Biochemist: Our target is a CoA-binding domain-containing protein, possibly just one domain of it. Where does the 66-residue minibinder sit?

Target: MITDLLNKQNVFAVVGVSKNPAKYGHQVYIDLKEAGYVVYAVNPTIDEVLGDRCYHSLSELPEMPDVVDTVVPPAVTERVVTECKELGIARVWMQPGSESEKAINFCVANNIKVVHDVCVMIKRRE

Starting binder: SKEAVIKAKDFLGEQIRIYLDLMRKAVKAGDKASADKYESIGMVYMKSDLALSDVEDILREEGFNQ

Backbone model:
């Protein structure tokens, strides 16, 4: 499962990216970009991160991502996975602190591959 | 306050970066015990950051973001 989500051909969307490079979601975004992935930033409150366009929702992305990585509070993750089902996104990675039992169960019930309780920045380097 | 939450989030983000760097150096040095310790600490800060984001949202909804 983790190997499938970390396929170098996968397009990522990171939900919860902020402009501040010290913040958690920004670190996830840049880590994946520097690893060579195609990565989109999603945050409903900003338009730009590091000169790259930031999209306000998953539905606004120029292509559907293969993996959605969440760096948002659990209640927001619950809404994000509902949107993933609606858009046909089949892979979700919930960062440590972003997971919700409800959101995980929703993914399992809807055949969305879910990785949780582990950090993508750590696991991609193993 | 809003300023205090912003400062706390900045601190937590910095700790995440620091401990991931320490973990990576320990892995490169072959020091698995230190690498595991630093990974665990880093993940505590990750969880703390998102827990604090929930507090931020509650304060905004209650009108305390002014």
């Amino acid at each position: 499962m983790i190997t499938d989500l970390l396929n170098k051909q996968n397009v990522f969307a990171v939900v919860g990216v902020s402009k501040n490079p010290a913040k958690y979601g920004h670190q996830v975004y840049i880590d994946l970009k520097e690893a060579g992935y195609v990565v989109y930033a999603v945050n409903p409150t900003i338009d730009e991160v590091l000169g790259d366009r930031c999209y306000h929702s998953l539905s606004e992305l120029p292509e559907m991502p293969d993996v959605v990585d969440t760096v948002v509070p659990p209640a927001v993750t619950e809404r994000v996975v509902t949107e993933c089902k609606e858009l046909g996104i089949a892979r979700v990675w919930m960062q440590p602190g972003s997971e919700s039992e409800k959101a995980i169960n929703f993914c399992v019930a809807n055949n969305i591959k879910v990785v949780h309780d582990v950090c993508v920045m750590i696991k991609r380097r193993e | 306050s809003k300023e205090a939450v912003i400062k706390a989030k900045d601190f937590l983000g910095e700790q995440i970066r620091i401990y991931l760097d320490l973990m990576r150096k320990a892995v490169k040095a072959g020091d698995k015990a230190s690498a595991d310790k630093y990974e665990s600490i880093g993940m505590v800060y990750m969880k703390s950051d998102l827990a604090l984001s929930d507090v931020e949202d509650i304060l905004r909804e209650e009108g305390f973001n002014q």

Structural biologist: Its two helices lie against target Tyr24, the helix carrying Ile122, and loops around Pro73 and Pro96. Every structure and outcome here is predicted, with nothing measured. Each design is built on and compared with the best so far, the baseline.

Biochemist: Binder Met23 touches target Ile122, while binder Asp49 and Asp54 meet target Tyr24 and Pro73. Is binding worse or better with p.Met23Phe, p.Asp49Asn and p.Asp54Tyr?

Structural biologist: Neither; predicted binding is about the same, so the baseline stays. All three keep their partners, and Phe23 also reaches target Arg125.

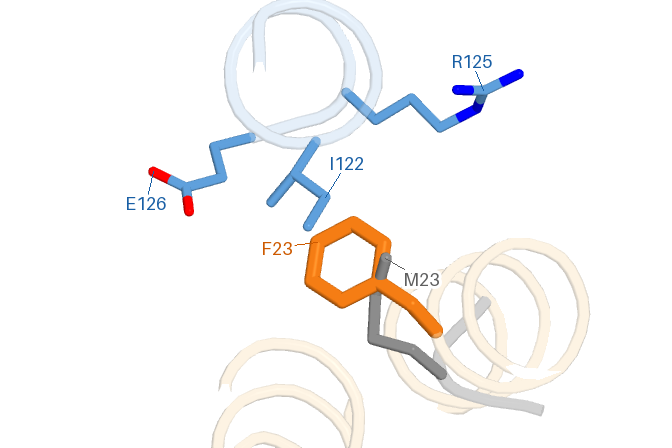
Binder p.Met23Phe beside target Ile122, Arg125 and Glu126, with the old side chain gray, the new orange and target residues blue. Only one of the repeated predictions is pictured each time, with dashes for its possible hydrogen bonds; only those that persist from model to model count as bonds in the text.

Biochemist: Binder Arg24 forms a salt bridge with target Asp31, and binder Met46 rests on target Tyr24, Pro96 and Cys119. Are p.Arg24Leu and p.Met46Leu a help, a hindrance or neither?

Structural biologist: A large predicted hindrance, leaving no reliable pose. Leucine cannot form the bridge and may fit position 46 poorly, but either change could be responsible.

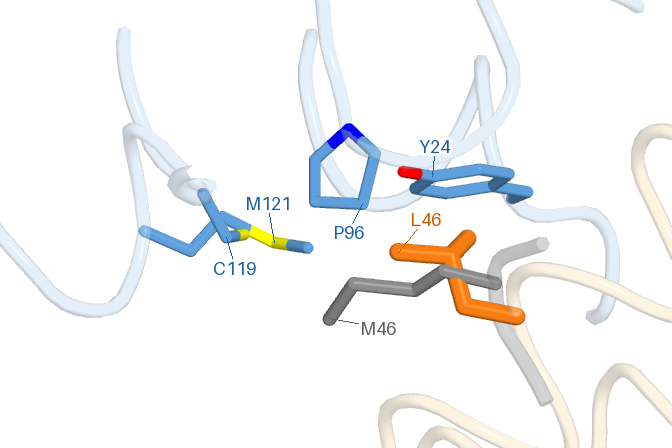
Binder p.Met46Leu, overlaid on the earlier pose, near target Tyr24, Pro96 and Cys119.

Biochemist: Binder Asp10 hydrogen-bonds to target Asn20, and binder Ile16 leans on target Tyr24. Is this a worse binder after p.Asp10Gln and p.Ile16Glu?

Structural biologist: Yes, it is predicted to bind far worse, and its placement is uncertain. Putting a carboxylate against an aromatic ring may contribute.

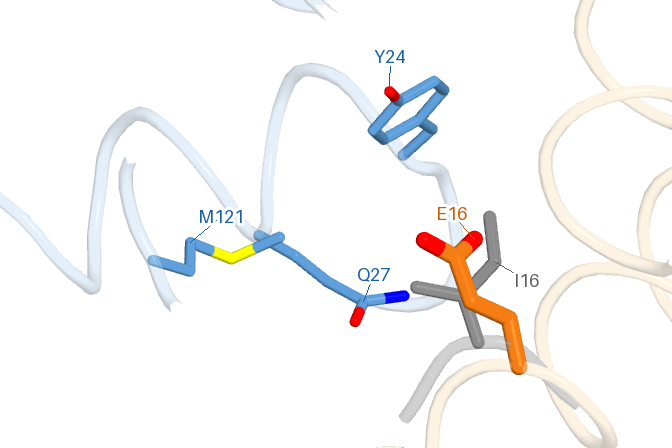
Binder p.Ile16Glu, overlaid on the earlier pose, near target Tyr24, Gln27 and Met121.

Biochemist: Back to binder Met23 and Asp49, against target Ile122 and Tyr24. Is binding worse or better with p.Met23His and p.Asp49Asn?

Structural biologist: Better, as modelled, and this becomes the baseline. Both keep their partners, but the binder shifts: its Ile58, Glu61 and Phe64 now reach target Pro73, Pro44 and Val15, respectively. That added surface may explain the gain, though the local contacts don't explain the shift.

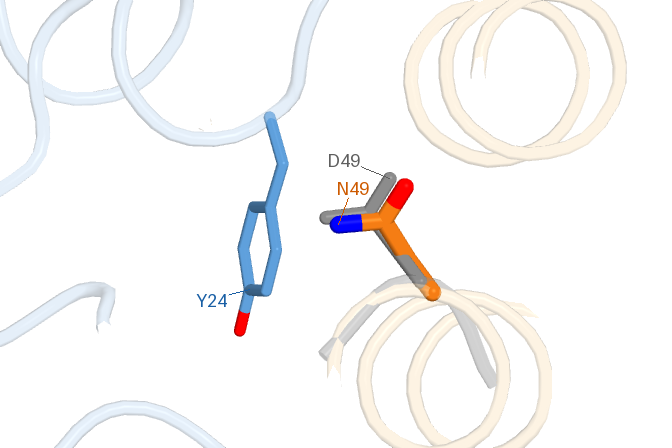
Binder p.Asp49Asn beside target Tyr24.

Biochemist: Phe64, in the binder's tail, nestles among target Val15, Asn43, Pro44, Val72 and Val76. Your verdict on p.Phe64Trp?

Structural biologist: A major hindrance to predicted binding. Tryptophan keeps the nonpolar partners, but both it and binder Asn65 lose hydrogen bonds to target Asn43. The larger ring probably displaces the tail.

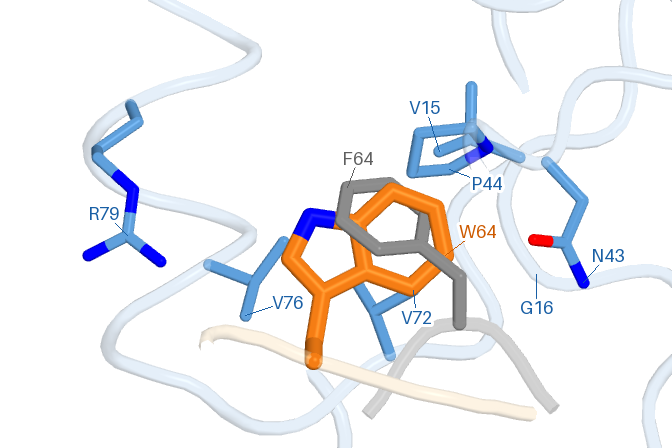
Binder p.Phe64Trp, with the old binder overlaid on the new pose, among target Val15, Asn43, Pro44 and Val72.

Biochemist: Met43, on the binder's second helix, touches target Pro96. Does p.Met43Arg make a worse binder than the baseline?

Structural biologist: Yes, computed binding is worse. Arginine retains that contact and reaches target Asp117, but binder Leu50 and Ile58 lose target Tyr24 and Pro73. That lost packing may outweigh having an opposite charge nearby.

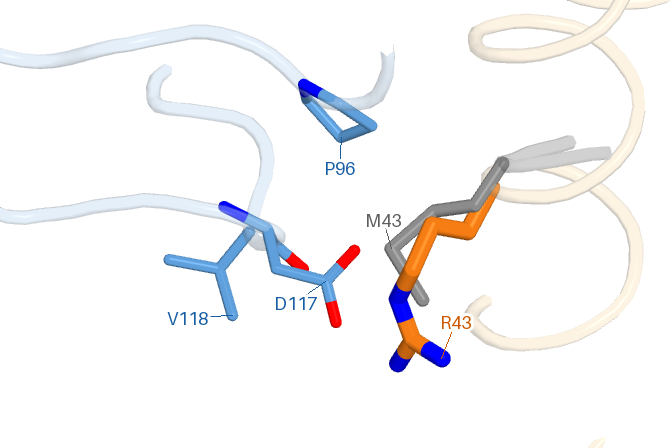
Binder p.Met43Arg near target Pro96, Asp117 and Val118.

Biochemist: Binder Glu39 touches target Ile122, and binder Gln66 makes backbone hydrogen bonds with target Gly16, Tyr24 and Gly25. Worse or better with p.Glu39His and p.Gln66Ala?

Structural biologist: Far worse, by prediction. His39 keeps its partner, while Ala66 trades those bonds for one to target Lys23. A loosened tail is plausible, though neither change is isolated.

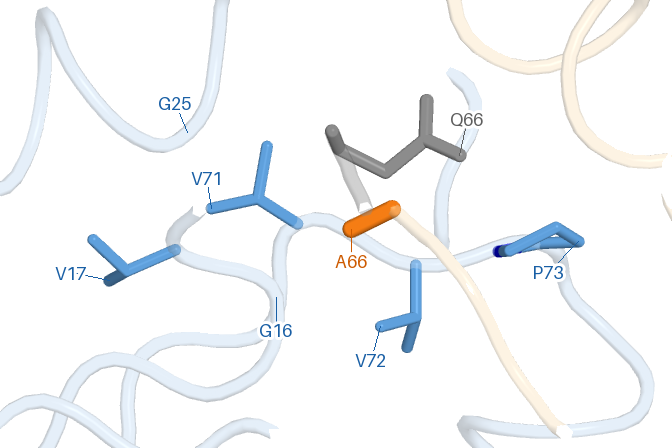
Binder p.Gln66Ala near target Gly16, Gly25 and Val71.

Biochemist: Binder Met46 sits against target Tyr24, Pro96 and Cys119; binder Gly63 grazes target Val72 and Pro73. Do p.Met46Tyr and p.Gly63Val help or hinder?

Structural biologist: They greatly hinder modelled binding, and no dependable arrangement emerges. Burying a hydroxyl could be costly, and valine may restrict a bend that glycine allows.

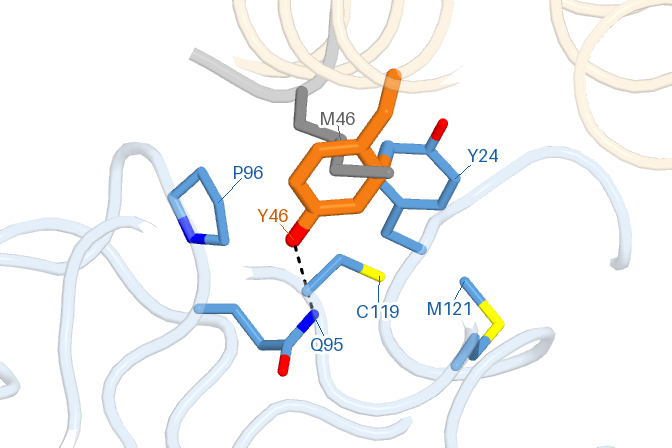
Binder p.Met46Tyr near target Tyr24, Pro96 and Cys119.

Biochemist: Binder Ile16 contacts target Tyr24, and binder Asn65 hydrogen-bonds to target Asn43 and Thr45. Is the design worse after p.Ile16Arg and p.Asn65Tyr?

Structural biologist: Yes, it is expected to bind far worse, with no trustworthy pose. A charge may disrupt the nonpolar contact, and tyrosine may be too large to reproduce asparagine's bonds.

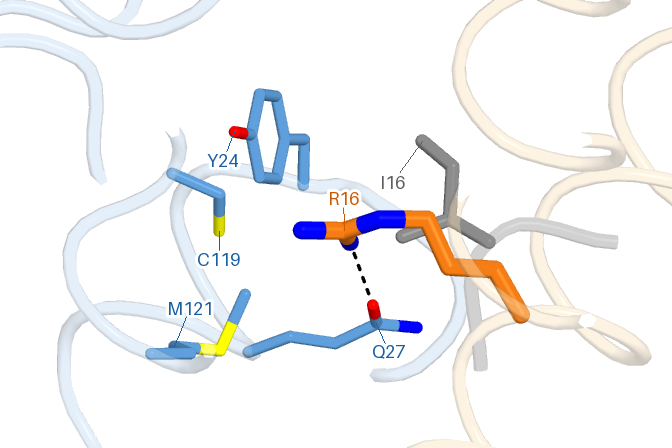
Binder p.Ile16Arg near target Tyr24, Gln27 and Met121.

Biochemist: Binder Ile6 has no steady partner, while binder Glu61 touches target Pro44. Is binding worse or better with p.Ile6Gln and p.Glu61Gly?

Structural biologist: Better in the prediction, so both carry forward. Gln6 brushes target Asn20, and Gly61 has no lasting contact. The pose shifts, bringing binder Lys9, Ile16 and Leu20 against target Lys23, Gln27 and Arg125. Glycine's flexibility might let the helices and tail settle together.

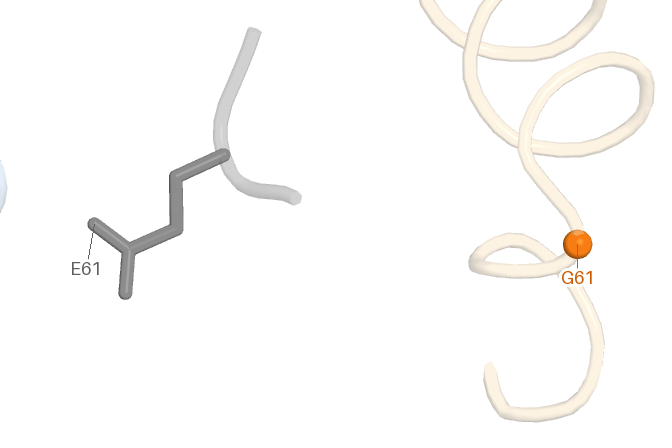
Binder p.Glu61Gly, with the old binder overlaid on the new pose and no target residue close enough to draw.

Biochemist: Binder Gly13 hydrogen-bonds through its backbone to target Gln27. Binder Glu39 now pairs with target Lys123, and binder Asn49 bonds to the backbone of target Ala22 and Tyr24. Your verdict on p.Gly13Ser, p.Glu39Phe and p.Asn49Leu?

Structural biologist: A severe predicted hindrance, without a convincing placement. Phenylalanine and leucine cannot supply those polar interactions, and serine may crowd a close approach.

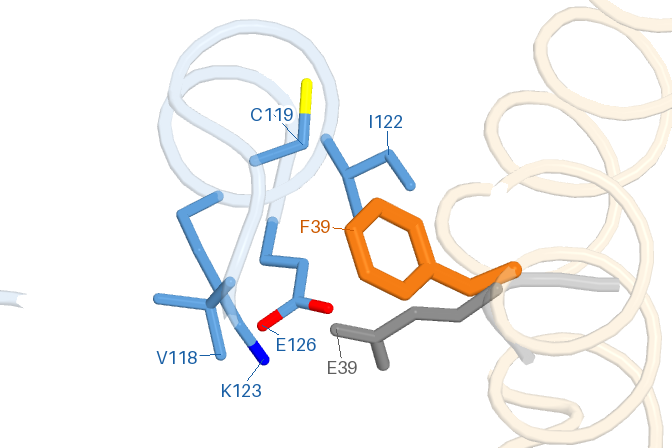
Binder p.Glu39Phe, overlaid on the earlier pose, near target Ile122, Lys123 and Glu126.

Biochemist: Binder Arg17 bonds to the backbone of target Pro21, and binder Met46 now touches target Ile122 alongside its earlier partners. Is binding worse after p.Arg17Asn and p.Met46Ile?

Structural biologist: Yes, far worse as computed, with the pose unresolved. Asparagine probably lacks arginine's reach, and isoleucine's branch near the backbone may fit badly.

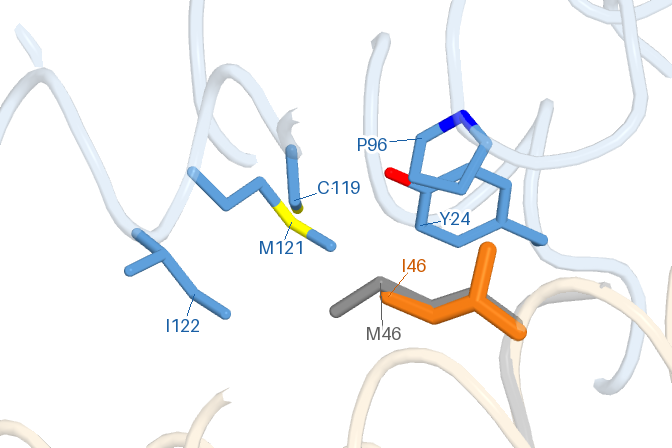
Binder p.Met46Ile near target Tyr24, Pro96 and Ile122.

Biochemist: Lys9, on the binder's first helix, lies against target Lys23. Worse or better with p.Lys9Leu?

Structural biologist: Predicted binding is better, and this is the new baseline. Leucine keeps the contact, while target Lys23 gains packing from binder Ser53 and a salt bridge with binder Asp57. Removing a positive charge likely relieves repulsion while preserving a nonpolar surface for the target lysine's carbon chain.

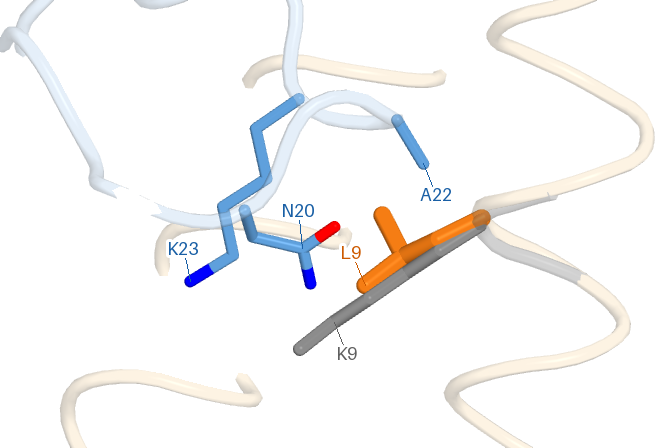
Binder p.Lys9Leu near target Asn20, Ala22 and Lys23.

Biochemist: Binder His23 hydrogen-bonds to target Glu126, binder Glu39 pairs with target Lys123, and both join binder Met46 around target Ile122. Do p.His23Met, p.Glu39Phe and p.Met46Ile help or hinder?

Structural biologist: They strongly hinder predicted binding. Both polar links disappear, and Ile46 no longer reaches target Ile122. Together, these losses probably loosen the hold on that target helix.

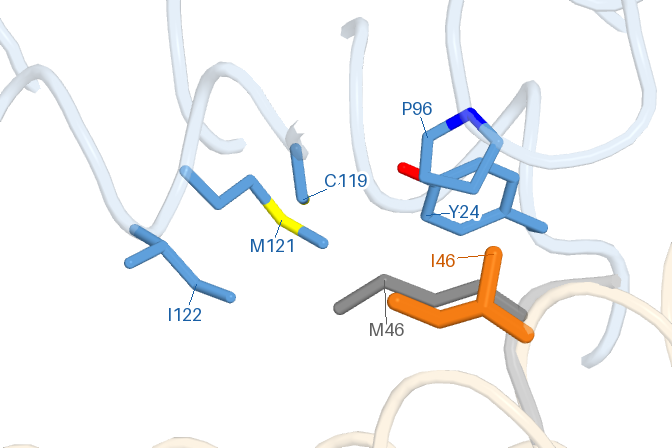
Binder p.Met46Ile among target Tyr24, Pro96, Cys119 and Ile122.

Biochemist: Binder Met46 spans target Tyr24, Pro96, Cys119 and Ile122; binder Leu50 covers target Tyr24 and the neighboring loops. Is the design worse after p.Met46Thr and p.Leu50Phe?

Structural biologist: Yes, modelled binding is far worse. Thr46 retains only target Tyr24, while Phe50 loses target Tyr24 and Pro73. Threonine seems too short, and extra bulk a helical turn away does not compensate.

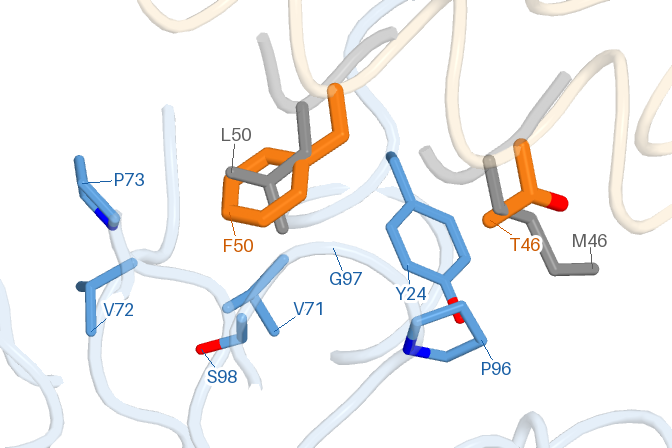
Binder p.Leu50Phe and p.Met46Thr near target Tyr24, Val71, Pro73 and Pro96.

Biochemist: Binder His23, Asn49 and Gly63 hydrogen-bond to target Glu126, the target backbone around Tyr24, and target Thr45, respectively. Worse or better with p.His23Asn, p.Asn49Ile and p.Gly63Tyr?

Structural biologist: Much worse, by prediction. Asn23 only skims target Ile122, Ile49 still rests on target Lys23 and Tyr24, and Tyr63 finds no steady partner. Losing all those hydrogen bonds is a likely cause.

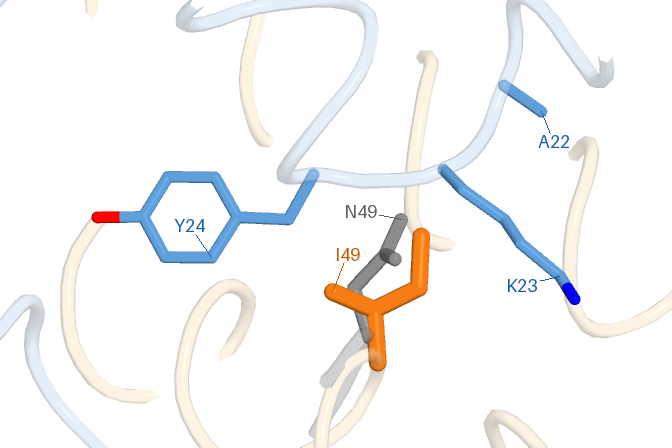
Binder p.Asn49Ile beside target Ala22, Lys23 and Tyr24.

Biochemist: Binder Ile16 touches target Tyr24 and Gln27; binder His23 meets target Ile122 and Glu126. Are p.Ile16Val and p.His23Ser a help, a hindrance or neither?

Structural biologist: Neither, really, for computed binding, so the baseline stands. Val16 keeps only target Gln27, and Ser23 scarcely reaches target Ile122. New packing between binder Arg24 and target Arg125 might offset the losses, but the contacts give no clear explanation.

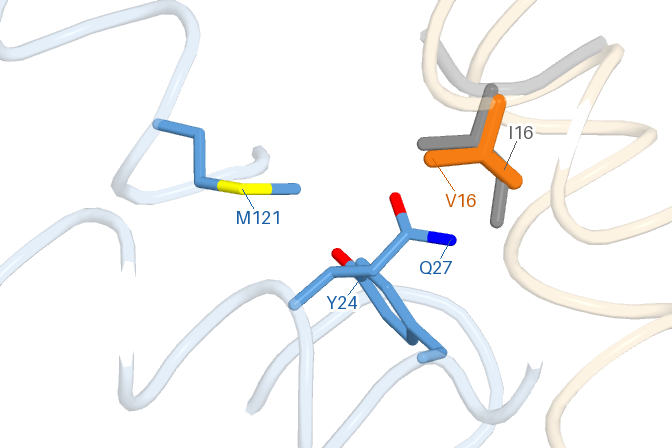
Binder p.Ile16Val near target Tyr24, Gln27 and Met121.

Biochemist: Binder His23 bonds to target Glu126, binder Met46 occupies the patch between target Tyr24 and Ile122, and binder Glu56 pairs with target Lys23. Is this a worse binder after p.His23Phe, p.Met46Phe and p.Glu56Asp?

Structural biologist: No, it is predicted to bind better, and all three are kept. Phe23 gives up the hydrogen bond but lies across target Ile122, Arg125 and Glu126. Phe46 retains methionine's partners, and Asp56 preserves the salt bridge. The rings may fill the space more fully, though no single change can take credit.

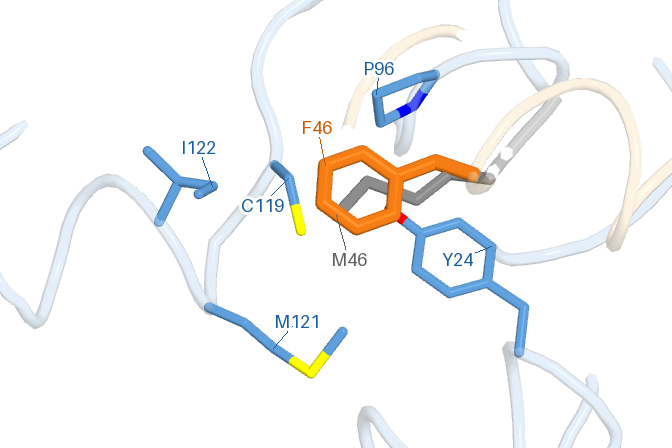
Binder p.Met46Phe among target Tyr24, Pro96, Cys119 and Ile122.

Biochemist: Which design is best overall?

Structural biologist: That last one, predicted to bind far better than the start, with a confidently modelled interface. It carries p.Ile6Gln, p.Lys9Leu, p.Met23Phe, p.Met46Phe, p.Asp49Asn, p.Glu56Asp and p.Glu61Gly.

Final binder: SKEAVQKALDFLGEQIRIYLDLFRKAVKAGDKASADKYESIGMVYFKSNLALSDVDDILRGEGFNQ

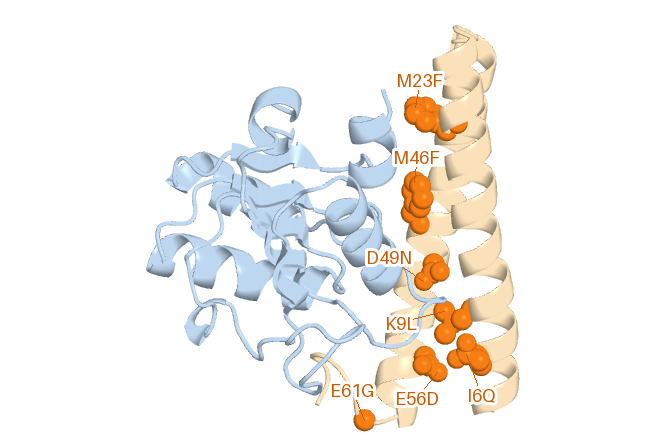
The whole final complex, with the target pale blue, the binder pale orange and side chains that differ from the start as orange spheres.

Biochemist: So what does this target want from a binder?

Structural biologist: The predictions favor a nonpolar center: binder Ile16, Phe46 and Leu50 around target Tyr24, binder Met43 on target Pro96, and binder Leu20 and Phe23 along target Ile122. Binder position 23 accepts varied side chains, and position 16 appears to tolerate valine.

Around that center, they favor matched polar chemistry. Target Lys23 suits a binder with leucine at 9 and acids at 56 and 57. Binder Asn49 supplies hydrogen bonds to the target backbone, and binder Glu39 pairs with target Lys123. In the binder's tail, they favor glycines at 61 and 63, with Phe64 against target Val15 and Pro44.

The clearest predicted things to avoid in the binder are tryptophan at 64, arginine at 43 and lysine at 9. Charge at 16, leucine, isoleucine, threonine or tyrosine at 46, nonpolar residues at 49, loss of the acid at 39 and bulk at 63 also look unfavorable, though each appears only alongside other changes.